# Redesigning a nanobody against a DUF493 protein

The target was a DUF493 domain-containing protein from Chlorobiales, possibly one domain of it: MKDISFDRLQARLDEEKYPSPFVFKFIAPLERVNDVIKIFNPSPVTTKSSRNGNYISVTAELEMHSSSEIISIYRAASAIDGVILL

The starting nanobody was: QVQLVESGGGLVQAGGSLRLSCAASGRTFDILTMAWFRQAPGKEREFVAAVDIVGNILYADSVKGRFTISRDNAKNTVFLQMNSLKPEDTAVYYCAASTNFVTSPEFFSPDYWGQGTQVTVSS

Modelled complex:
Amino acid sequence: MKDISFDRLQARLDEEKYPSPFVFKFIAPLERVNDVIKIFNPSPVTTKSSRNGNYISVTAELEMHSSSEIISIYRAASAIDGVILL
Amino acid sequence: QVQLVESGGGLVQAGGSLRLSCAASGRTFDILTMAWFRQAPGKEREFVAAVDIVGNILYADSVKGRFTISRDNAKNTVFLQMNSLKPEDTAVYYCAASTNFVTSPEFFSPDYWGQGTQVTVSS
Repeated sequence: MKDISFDRLQARLDEEKYPSPFVFKFIAPLERVNDVIKIFNPSPVTTKSSRNGNYISVTAELEMHSSSEIISIYRAASAIDGVILL
Repeated sequence: QVQLVESGGGLVQAGGSLRLSCAASGRTFDILTMAWFRQAPGKEREFVAAVDIVGNILYADSVKGRFTISRDNAKNTVFLQMNSLKPEDTAVYYCAASTNFVTSPEFFSPDYWGQGTQVTVSS
């Protein structure tokens, strides 16, 4: 199920040239934001709170060298409860 | 390019239900996070619900328990089932979509927007 969705994403990402800058943006509940930040350690992230403070966006720009590298990050983020992949 | 077309809006009595549909065209529907936003007269556009590419869902607090977002990738369609409607739900409802290929630091800054469908809830 998740693997099927990532296969189509990977096929689309295989059309791009590498290395390439890629921007990750994930939305996390406050209690999960540190788990999302850990995915990117030691790379810096930018965080912003929603208007009500219940959700945090985590944005990271990284140089990606392959579609597989991008997919591994998406796979890790998708495993965290309540996280939305943007 | 993705084109989004909403339907299913209309006039409904308070306590009633409506189901909004958003038909997407383009080759990338299944890799888009899909969302609904709404805008009441004189107010800023506000987030309602989102569903990501693996089926994770987020709702605004004001609609939790009343609204349900879903997607059907075979039909390139996202839905918003709206139950227990209240007059404060009156707004133009927009379908929106986002990809991670665009470098934007804005919170909930979807790449694609529909034209909107009016929902009016009478007391």

The site combined a helix bearing target Leu9 and Arg12, a sheet bearing Lys25 and Ile27, and the tail, Ile84 to Leu86. The binder's CDR1 and CDR2 met the helix and tail, while CDR3 reached across the sheet. Numbering is sequential along each chain, not an antibody scheme.

All structures and binding outcomes here were computed, not measured. In each round, a script made substitutions in the incumbent, the best design so far.

## Round 1: T33N + F107W

Binder Thr33 hydrogen-bonded to the backbone of target Leu85, and binder Phe107 lay against target Ile27, Ser50 and Ser57. The pair was predicted to be harmful. The variant could not be placed reliably, so neither substitution could be blamed individually.

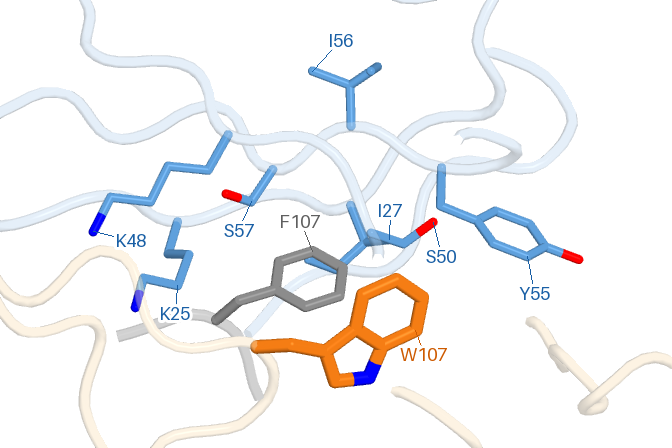
F107W near target Lys25 and Ile27, with the variant laid onto the earlier pose (old side chain gray, new orange, target blue). Here and below, any dashes link polar atoms that lie close in one sampled model; a bond that most other predictions lack is treated as absent in the text.

## Round 2: T103R + P105S

In CDR3, Thr103 grazed target Val23 and Pro105 grazed target Lys25. Predicted affinity rose, making this the incumbent. Arg103 still only brushed the target's Val23, and Ser105 its Lys48. These contacts explained little, though removing proline may have let the loop settle.

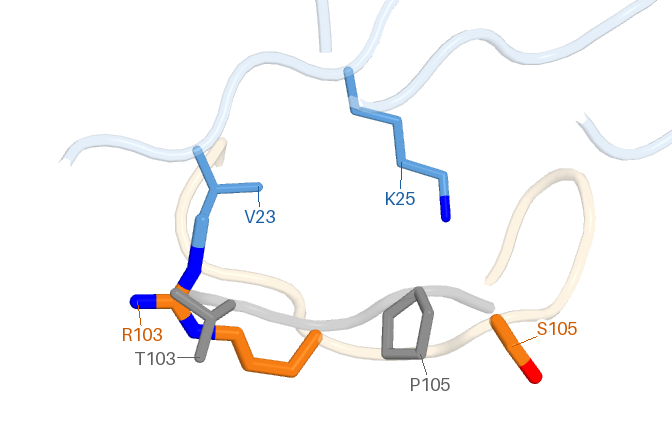
P105S and T103R with target Val23 and Lys25.

## Round 3: I53L + S98R + N100L + E106D

The backbone of binder Ile53 bonded to target Ser5, and that of Glu106 to target Lys25. Binder Ser98 and Asn100 merely skimmed the target, both near its Leu86. The variant came out far ahead in the prediction and was carried forward.

Both backbone bonds survived. Leu53 now rested on target Arg8 and Leu9, Leu100 on target Leu9, and Arg98 on target Leu86. Better burial of hydrophobic surface probably helped, though no single substitution could take the credit.

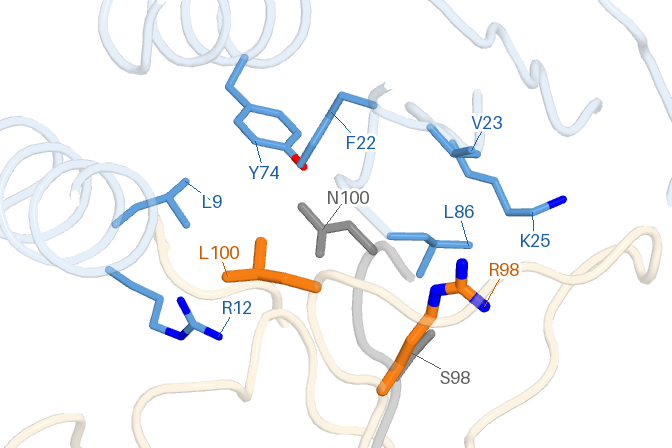
N100L and S98R with target Leu9, Phe22, Tyr74 and Leu86.

## Round 4: D52T + S104G + F108W

Binder Asp52 bonded to the backbone of target Leu85, the Ser104 backbone bonded to target Lys25, and Phe108 covered target Ile27 and Leu86. Computed binding went down sharply. Both bonds disappeared, as did binder Thr33's bond to the tail, and Thr52 and Trp108 leaned on target Leu86. Disturbed backbone recognition was a plausible cause.

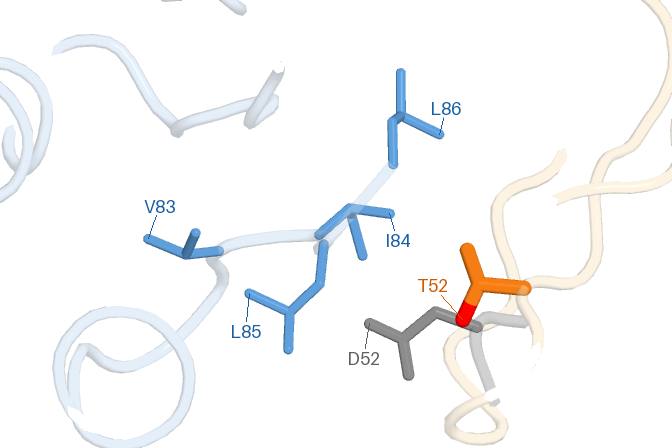
D52T beside the target's Val83 to Leu86.

## Round 5: V54G + L100R + S105P

Binder Val54 sat against target Ser5 and Phe6, Leu100 touched target Leu9, and the Ser105 backbone bonded to target Lys48. This variant was predicted to bind more weakly. Gly54 made only glancing contact, and Pro105 lost the bond. Arg100 formed a salt bridge with target Glu16 but approached target Arg12, so repulsion and lost packing may have outweighed that gain.

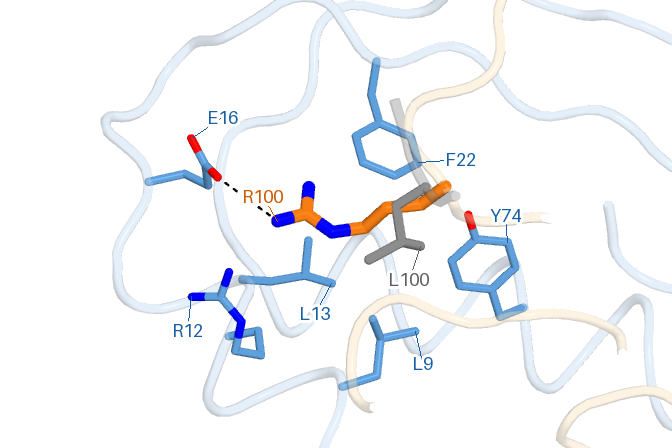
L100R among target Leu9, Arg12, Leu13 and Glu16.

## Round 6: F101Y + D106R + F108L

Binder Phe101 nestled among target Arg12, Leu13, Glu16 and Phe22. The Asp106 backbone held target Lys25, and Phe108 covered target Ile27 and Leu86. Predicted affinity fell. The pose shifted, Tyr101 and Leu108 lost steady contact, and Arg106 only grazed target Ser20. Arginine probably suited the lysine-bearing sheet poorly.

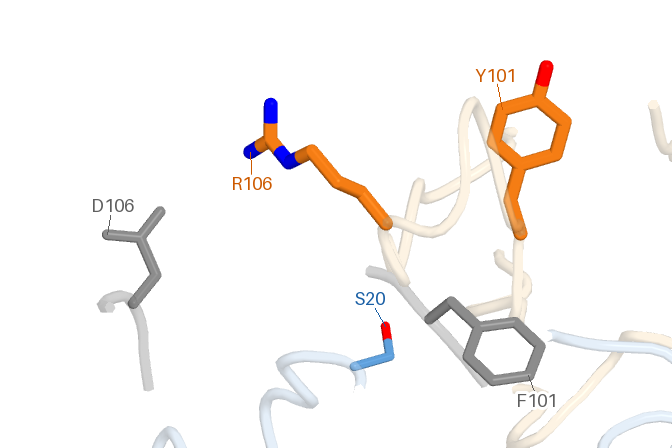
F101Y and D106R with target Ser20, the old binder laid onto the new pose.

## Round 7: T33S + L53S + S105A

Binder Thr33 gripped the target's tail, Leu53 lay on target Arg8 and Leu9, and Ser105 bonded through its backbone to target Lys48. The set was predicted to be very harmful. Ser33 and Ala105 lost their hydrogen bonds, while Ser53 still reached target Ser5 and Leu9. Smaller side chains may have loosened several contacts at once.

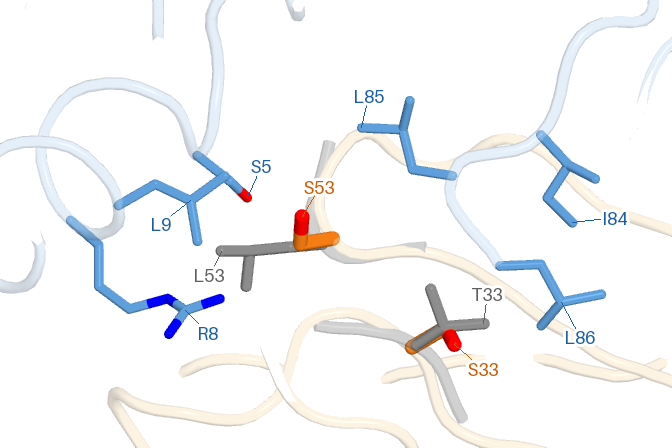
L53S and T33S with target Ser5, Leu9, Leu85 and Leu86.

## Round 8: L53I + S104R + F108M

Binder Leu53 rested on the target's helix, the Ser104 backbone held target Lys25, and Phe108 spanned target Ile27 and Leu86. The design came out far behind in the prediction. In a shifted pose, Ile53 kept only its backbone bond, Arg104 lost its bond, and Met108 had no stable contact. CDR3's weakened hold on the sheet was a likely contributor.

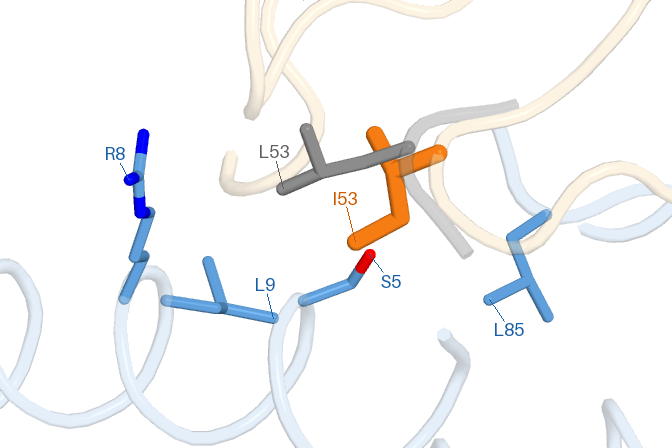
L53I with target Ser5, Arg8 and Leu9.

## Round 9: V54L + L58E

In CDR2, Val54 touched target Ser5 and Phe6, and Leu58 lay against target Tyr55 and Ile84. Computed binding dropped steeply, and no dependable pose emerged. Putting a charge against hydrophobic side chains could be costly, but there were no contacts to confirm this.

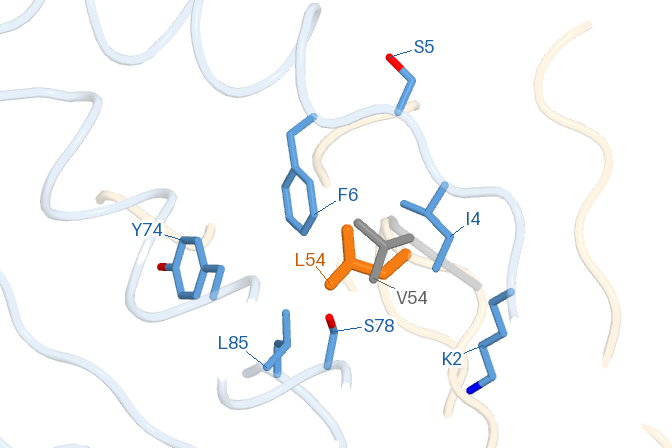
V54L near target Lys2, Ser5 and Phe6.

## Round 10: F29L + D30N + L32F + F108M

In CDR1, Phe29 lay along the target's helix, Asp30 formed a salt bridge with target Arg12, and Leu32 touched target Leu85 and Leu86. Binder Phe108 covered target Ile27 and Leu86. The variant was predicted to bind much more weakly.

Phe32 additionally reached target Leu9 and Tyr74, but Leu29 touched less of the helix, Asn30 traded the salt bridge for a hydrogen bond, and Met108 again disengaged. The losses apparently dominated.

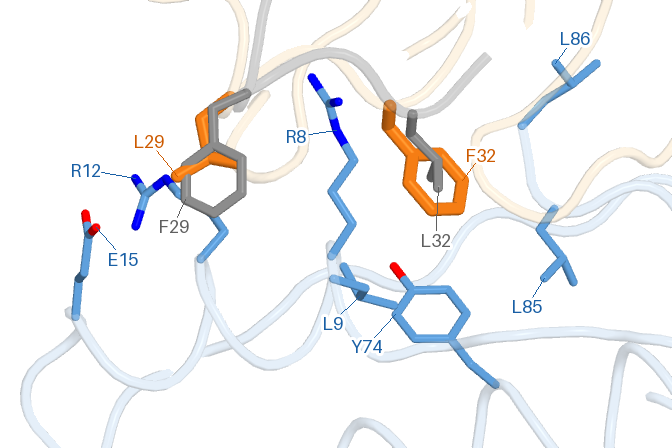
L32F and F29L with target Arg12, Tyr74, Leu85 and Leu86.

## Round 11: I57F + F107D

Binder Ile57 only brushed target Ile84, whereas Phe107 was seated among target Ile27, Ser49, Ser50 and Tyr55 to Ser57. Predicted affinity went down. Phe57 remained peripheral, and Asp107 gained a salt bridge to target Lys25 and a hydrogen bond to target Ser57. These probably could not replace the ring's broad packing.

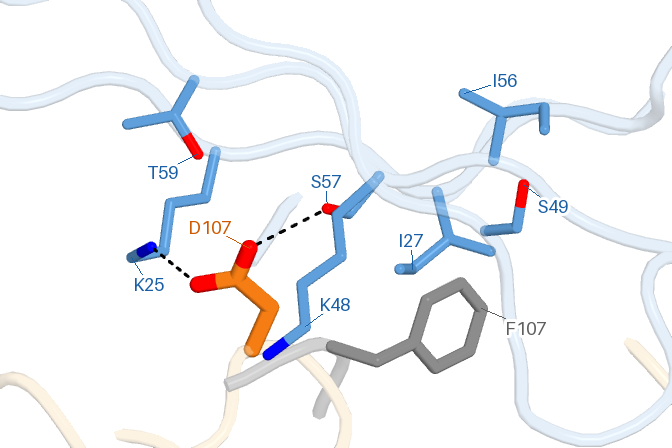
F107D with target Lys25, Ile27 and Ser57.

## Round 12: L32F + V54N

Binder Leu32 contacted target Leu85 and Leu86, and Val54 contacted target Ser5 and Phe6. Together the substitutions were predicted to be strongly harmful. This time Phe32 found no steady partner, Asn54 made only light contact, and binder Asn56 lost its bonds to target Lys2 and Ser78. Snug aliphatic packing seemed to have been lost at both positions.

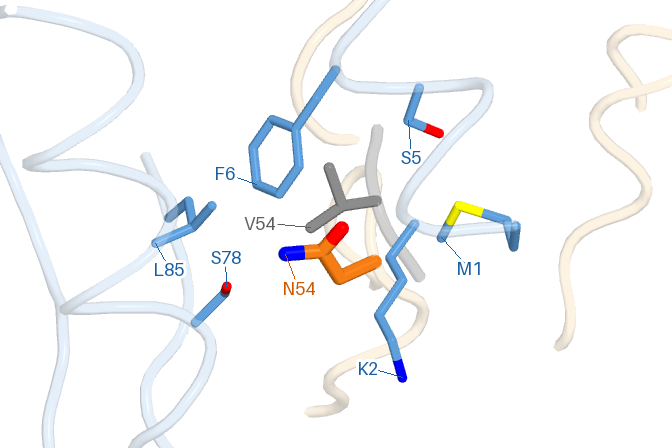
V54N with target Ser5, Phe6, Ser78 and Leu85.

## Round 13: L53I + R98K + F108W

Binder Leu53 lay on target Arg8 and Leu9, Arg98 on target Leu86, and Phe108 on target Ile27 and Leu86. Computed binding was essentially unchanged, and the incumbent stayed. Ile53 still touched target Leu9, while Lys98 and Trp108 preserved their predecessors' contacts. This tolerance suggested that the other substitutions had driven the losses in rounds 4 and 8.

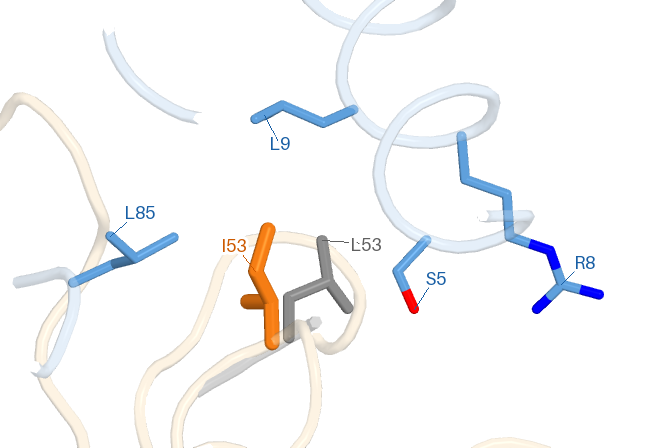
L53I beside target Ser5, Arg8 and Leu9.

## Round 14: V102G + F108W + S109G

Binder Val102 and Ser109 had no lasting target contact, and Phe108 covered target Ile27 and Leu86. The combination was predicted to be helpful and became the incumbent.

Trp108 kept both partners, Gly102 skimmed target Val23, and Gly109 stayed clear. Binder Leu100 gained contact with target Phe22, and Phe107 with target Lys48. The glycines may have let CDR3 seat more closely, but their effect was not separated from tryptophan's.

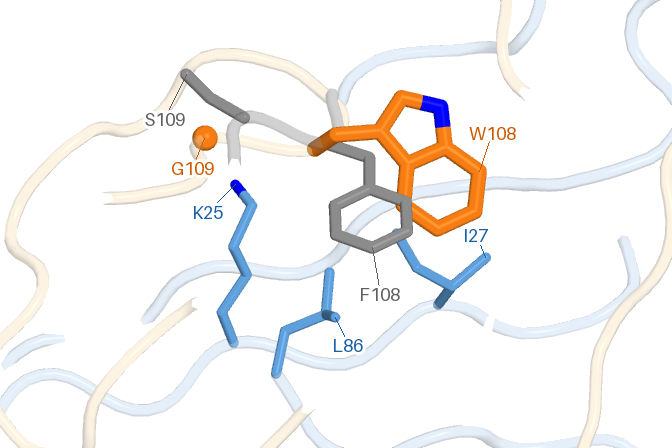
F108W and S109G with target Lys25, Ile27 and Leu86.

## Round 15: R27K + T33Q

Binder Arg27 sat near the like-charged target Arg12, and Thr33 bonded to the backbone of target Leu85. The pair came out behind in the prediction. Lys27 made no steady contact, and Gln33 touched target Leu86 but lost the bond. As in round 7, the replacement seemed to lack threonine's fit to the tail.

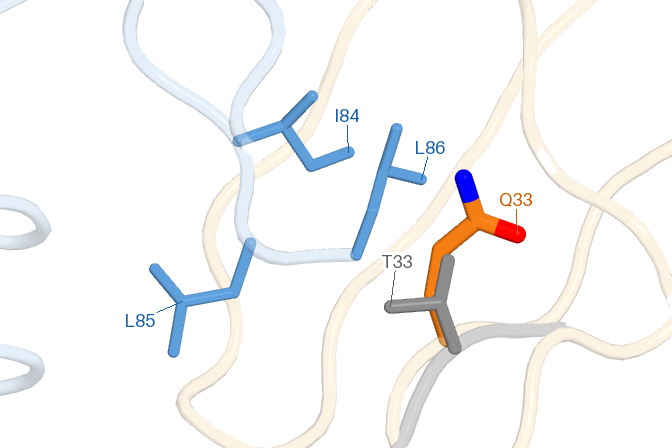
T33Q with target Ile84, Leu85 and Leu86.

## Round 16: S105D + D106Y

The backbones of binder Ser105 and Asp106 bonded to target Lys48 and Lys25, respectively, and Asp106 also formed a salt bridge with that Lys48. Predicted affinity declined. Both backbone bonds persisted, but the salt bridge vanished and Asp105 did not recreate it. The acid's exact position therefore seemed to matter.

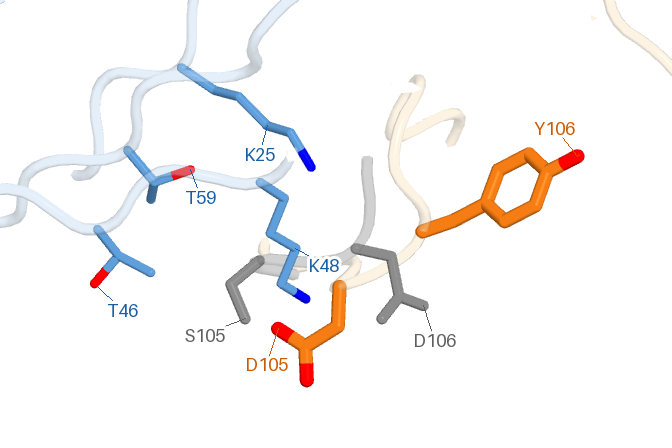
S105D and D106Y with target Lys25 and Lys48.

## Round 17: R98G + F101R

Binder Arg98 lay against target Lys25 and Leu86, despite sharing the lysine's charge, and Phe101 against target Arg12 and Glu16. Computed binding went down heavily. Gly98 lost contact, while Arg101 formed a salt bridge with target Glu16 and hydrogen bonds to target Ser20 and Pro21. These probably failed to repay the lost packing, which extended to binder Leu32.

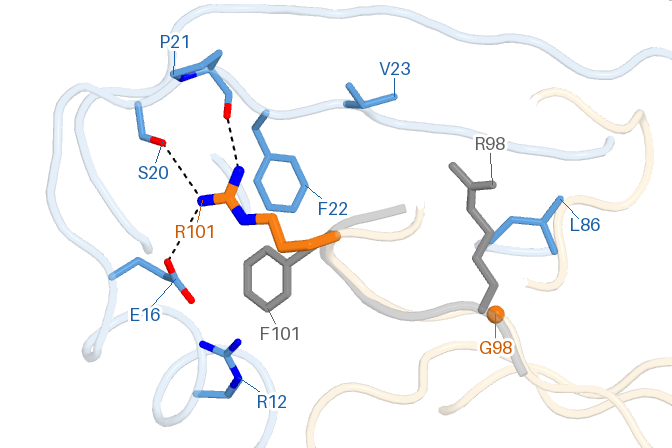
F101R and R98G with target Arg12, Glu16, Ser20 and Leu86.

## Round 18: N56Y + L100Y + S104N + F107Y

Binder Asn56 bonded to target Lys2 and Ser78, and Leu100 nestled among target Leu9, Leu13, Phe22 and Tyr74. Binder Ser104 lightly touched the target's sheet, where Phe107 was firmly seated. Predicted affinity fell a long way, and the complex could not be modelled with confidence. The tyrosines may have crowded close-fitting sites, though no structure established this.

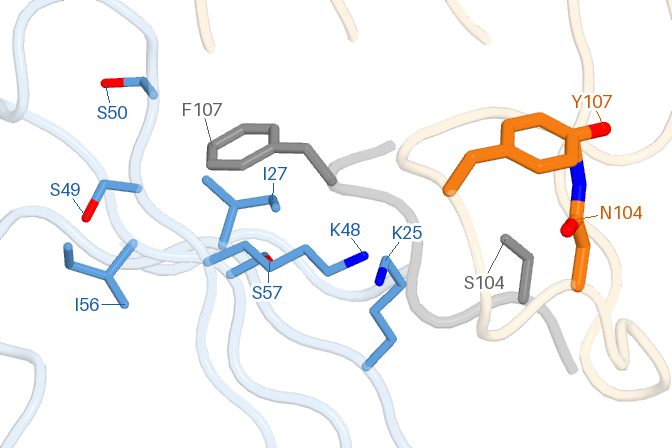
F107Y and S104N near target Lys25, Ile27 and Lys48, with the variant laid onto the earlier pose.

## Round 19: V54W + R98E + L100Q + S104Y

Binder Val54 touched target Lys2, Ser5 and Phe6, and Arg98 touched target Lys25 and Leu86. Binder Leu100 occupied its hydrophobic patch, and Ser104 skimmed the sheet. The variant was predicted to bind far more weakly.

Trp54 reached target Leu9, Tyr74 and Leu85, Glu98 still touched target Leu86, and the Tyr104 backbone bonded to target Lys25. Gln100, however, hardly engaged, and binder Leu32 and Leu53 lost contacts. Bulk at 54 and polarity at 100 may together have disrupted the packing.

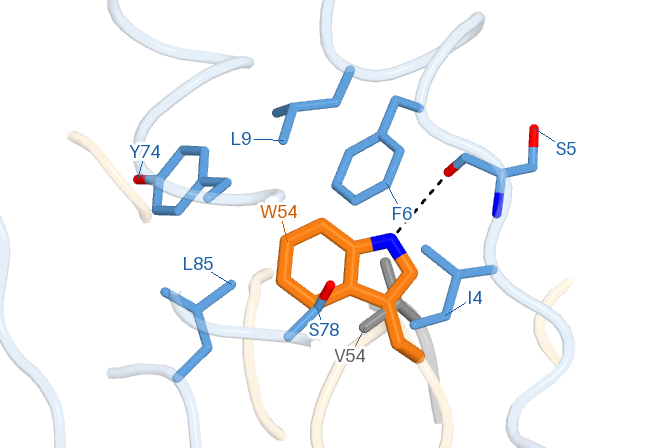
V54W among target Phe6, Leu9, Tyr74 and Leu85.

## The resulting design

The best design came from round 14 and carried I53L + S98R + N100L + V102G + T103R + P105S + E106D + F108W + S109G. It was predicted to bind far more tightly than the start, with a confidently modelled interface.

Its sequence was: QVQLVESGGGLVQAGGSLRLSCAASGRTFDILTMAWFRQAPGKEREFVAAVDLVGNILYADSVKGRFTISRDNAKNTVFLQMNSLKPEDTAVYYCAARTLFGRSSDFWGPDYWGQGTQVTVSS

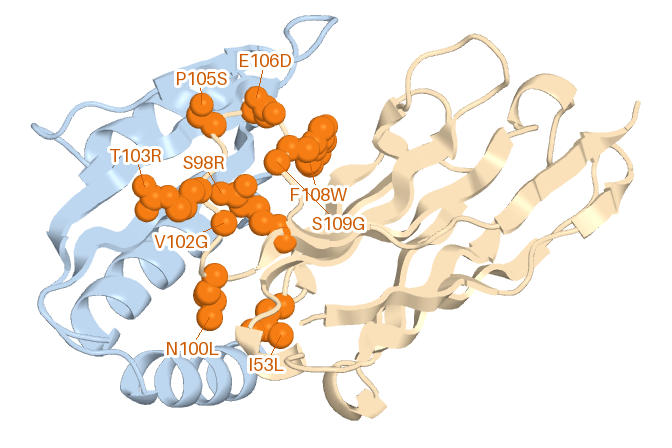
The final complex, with the target pale blue, the binder pale orange and side chains differing from the start as orange spheres.

## What this target wants from a binder

The predictions favored aliphatic side chains against the target's helix and tail: binder Leu32, Leu or Ile at 53, Val54, Leu58, and Leu100 against target Leu9, Leu13, Phe22 and Tyr74. They also favored aromatic rings in CDR3, with Phe101 against the helix, Phe107 on the sheet, and Phe or Trp at 108 over target Ile27 and Leu86. A long Arg or Lys at 98 covered that same leucine.

The favored polar contacts were precisely placed. Binder Thr33 and Asp52 held the backbone of target Leu85, Asn56 bonded to target Lys2 and Ser78, and Asp30 paired with target Arg12. The CDR3 backbone and Asp106 engaged target Lys25 and Lys48.

The predictions disfavored designs that traded packing for new salt bridges, put polar residues at 54 or 100, replaced Thr33, or lost the ring at 108. Because substitutions always came in groups, these preferences remained inferences about each position.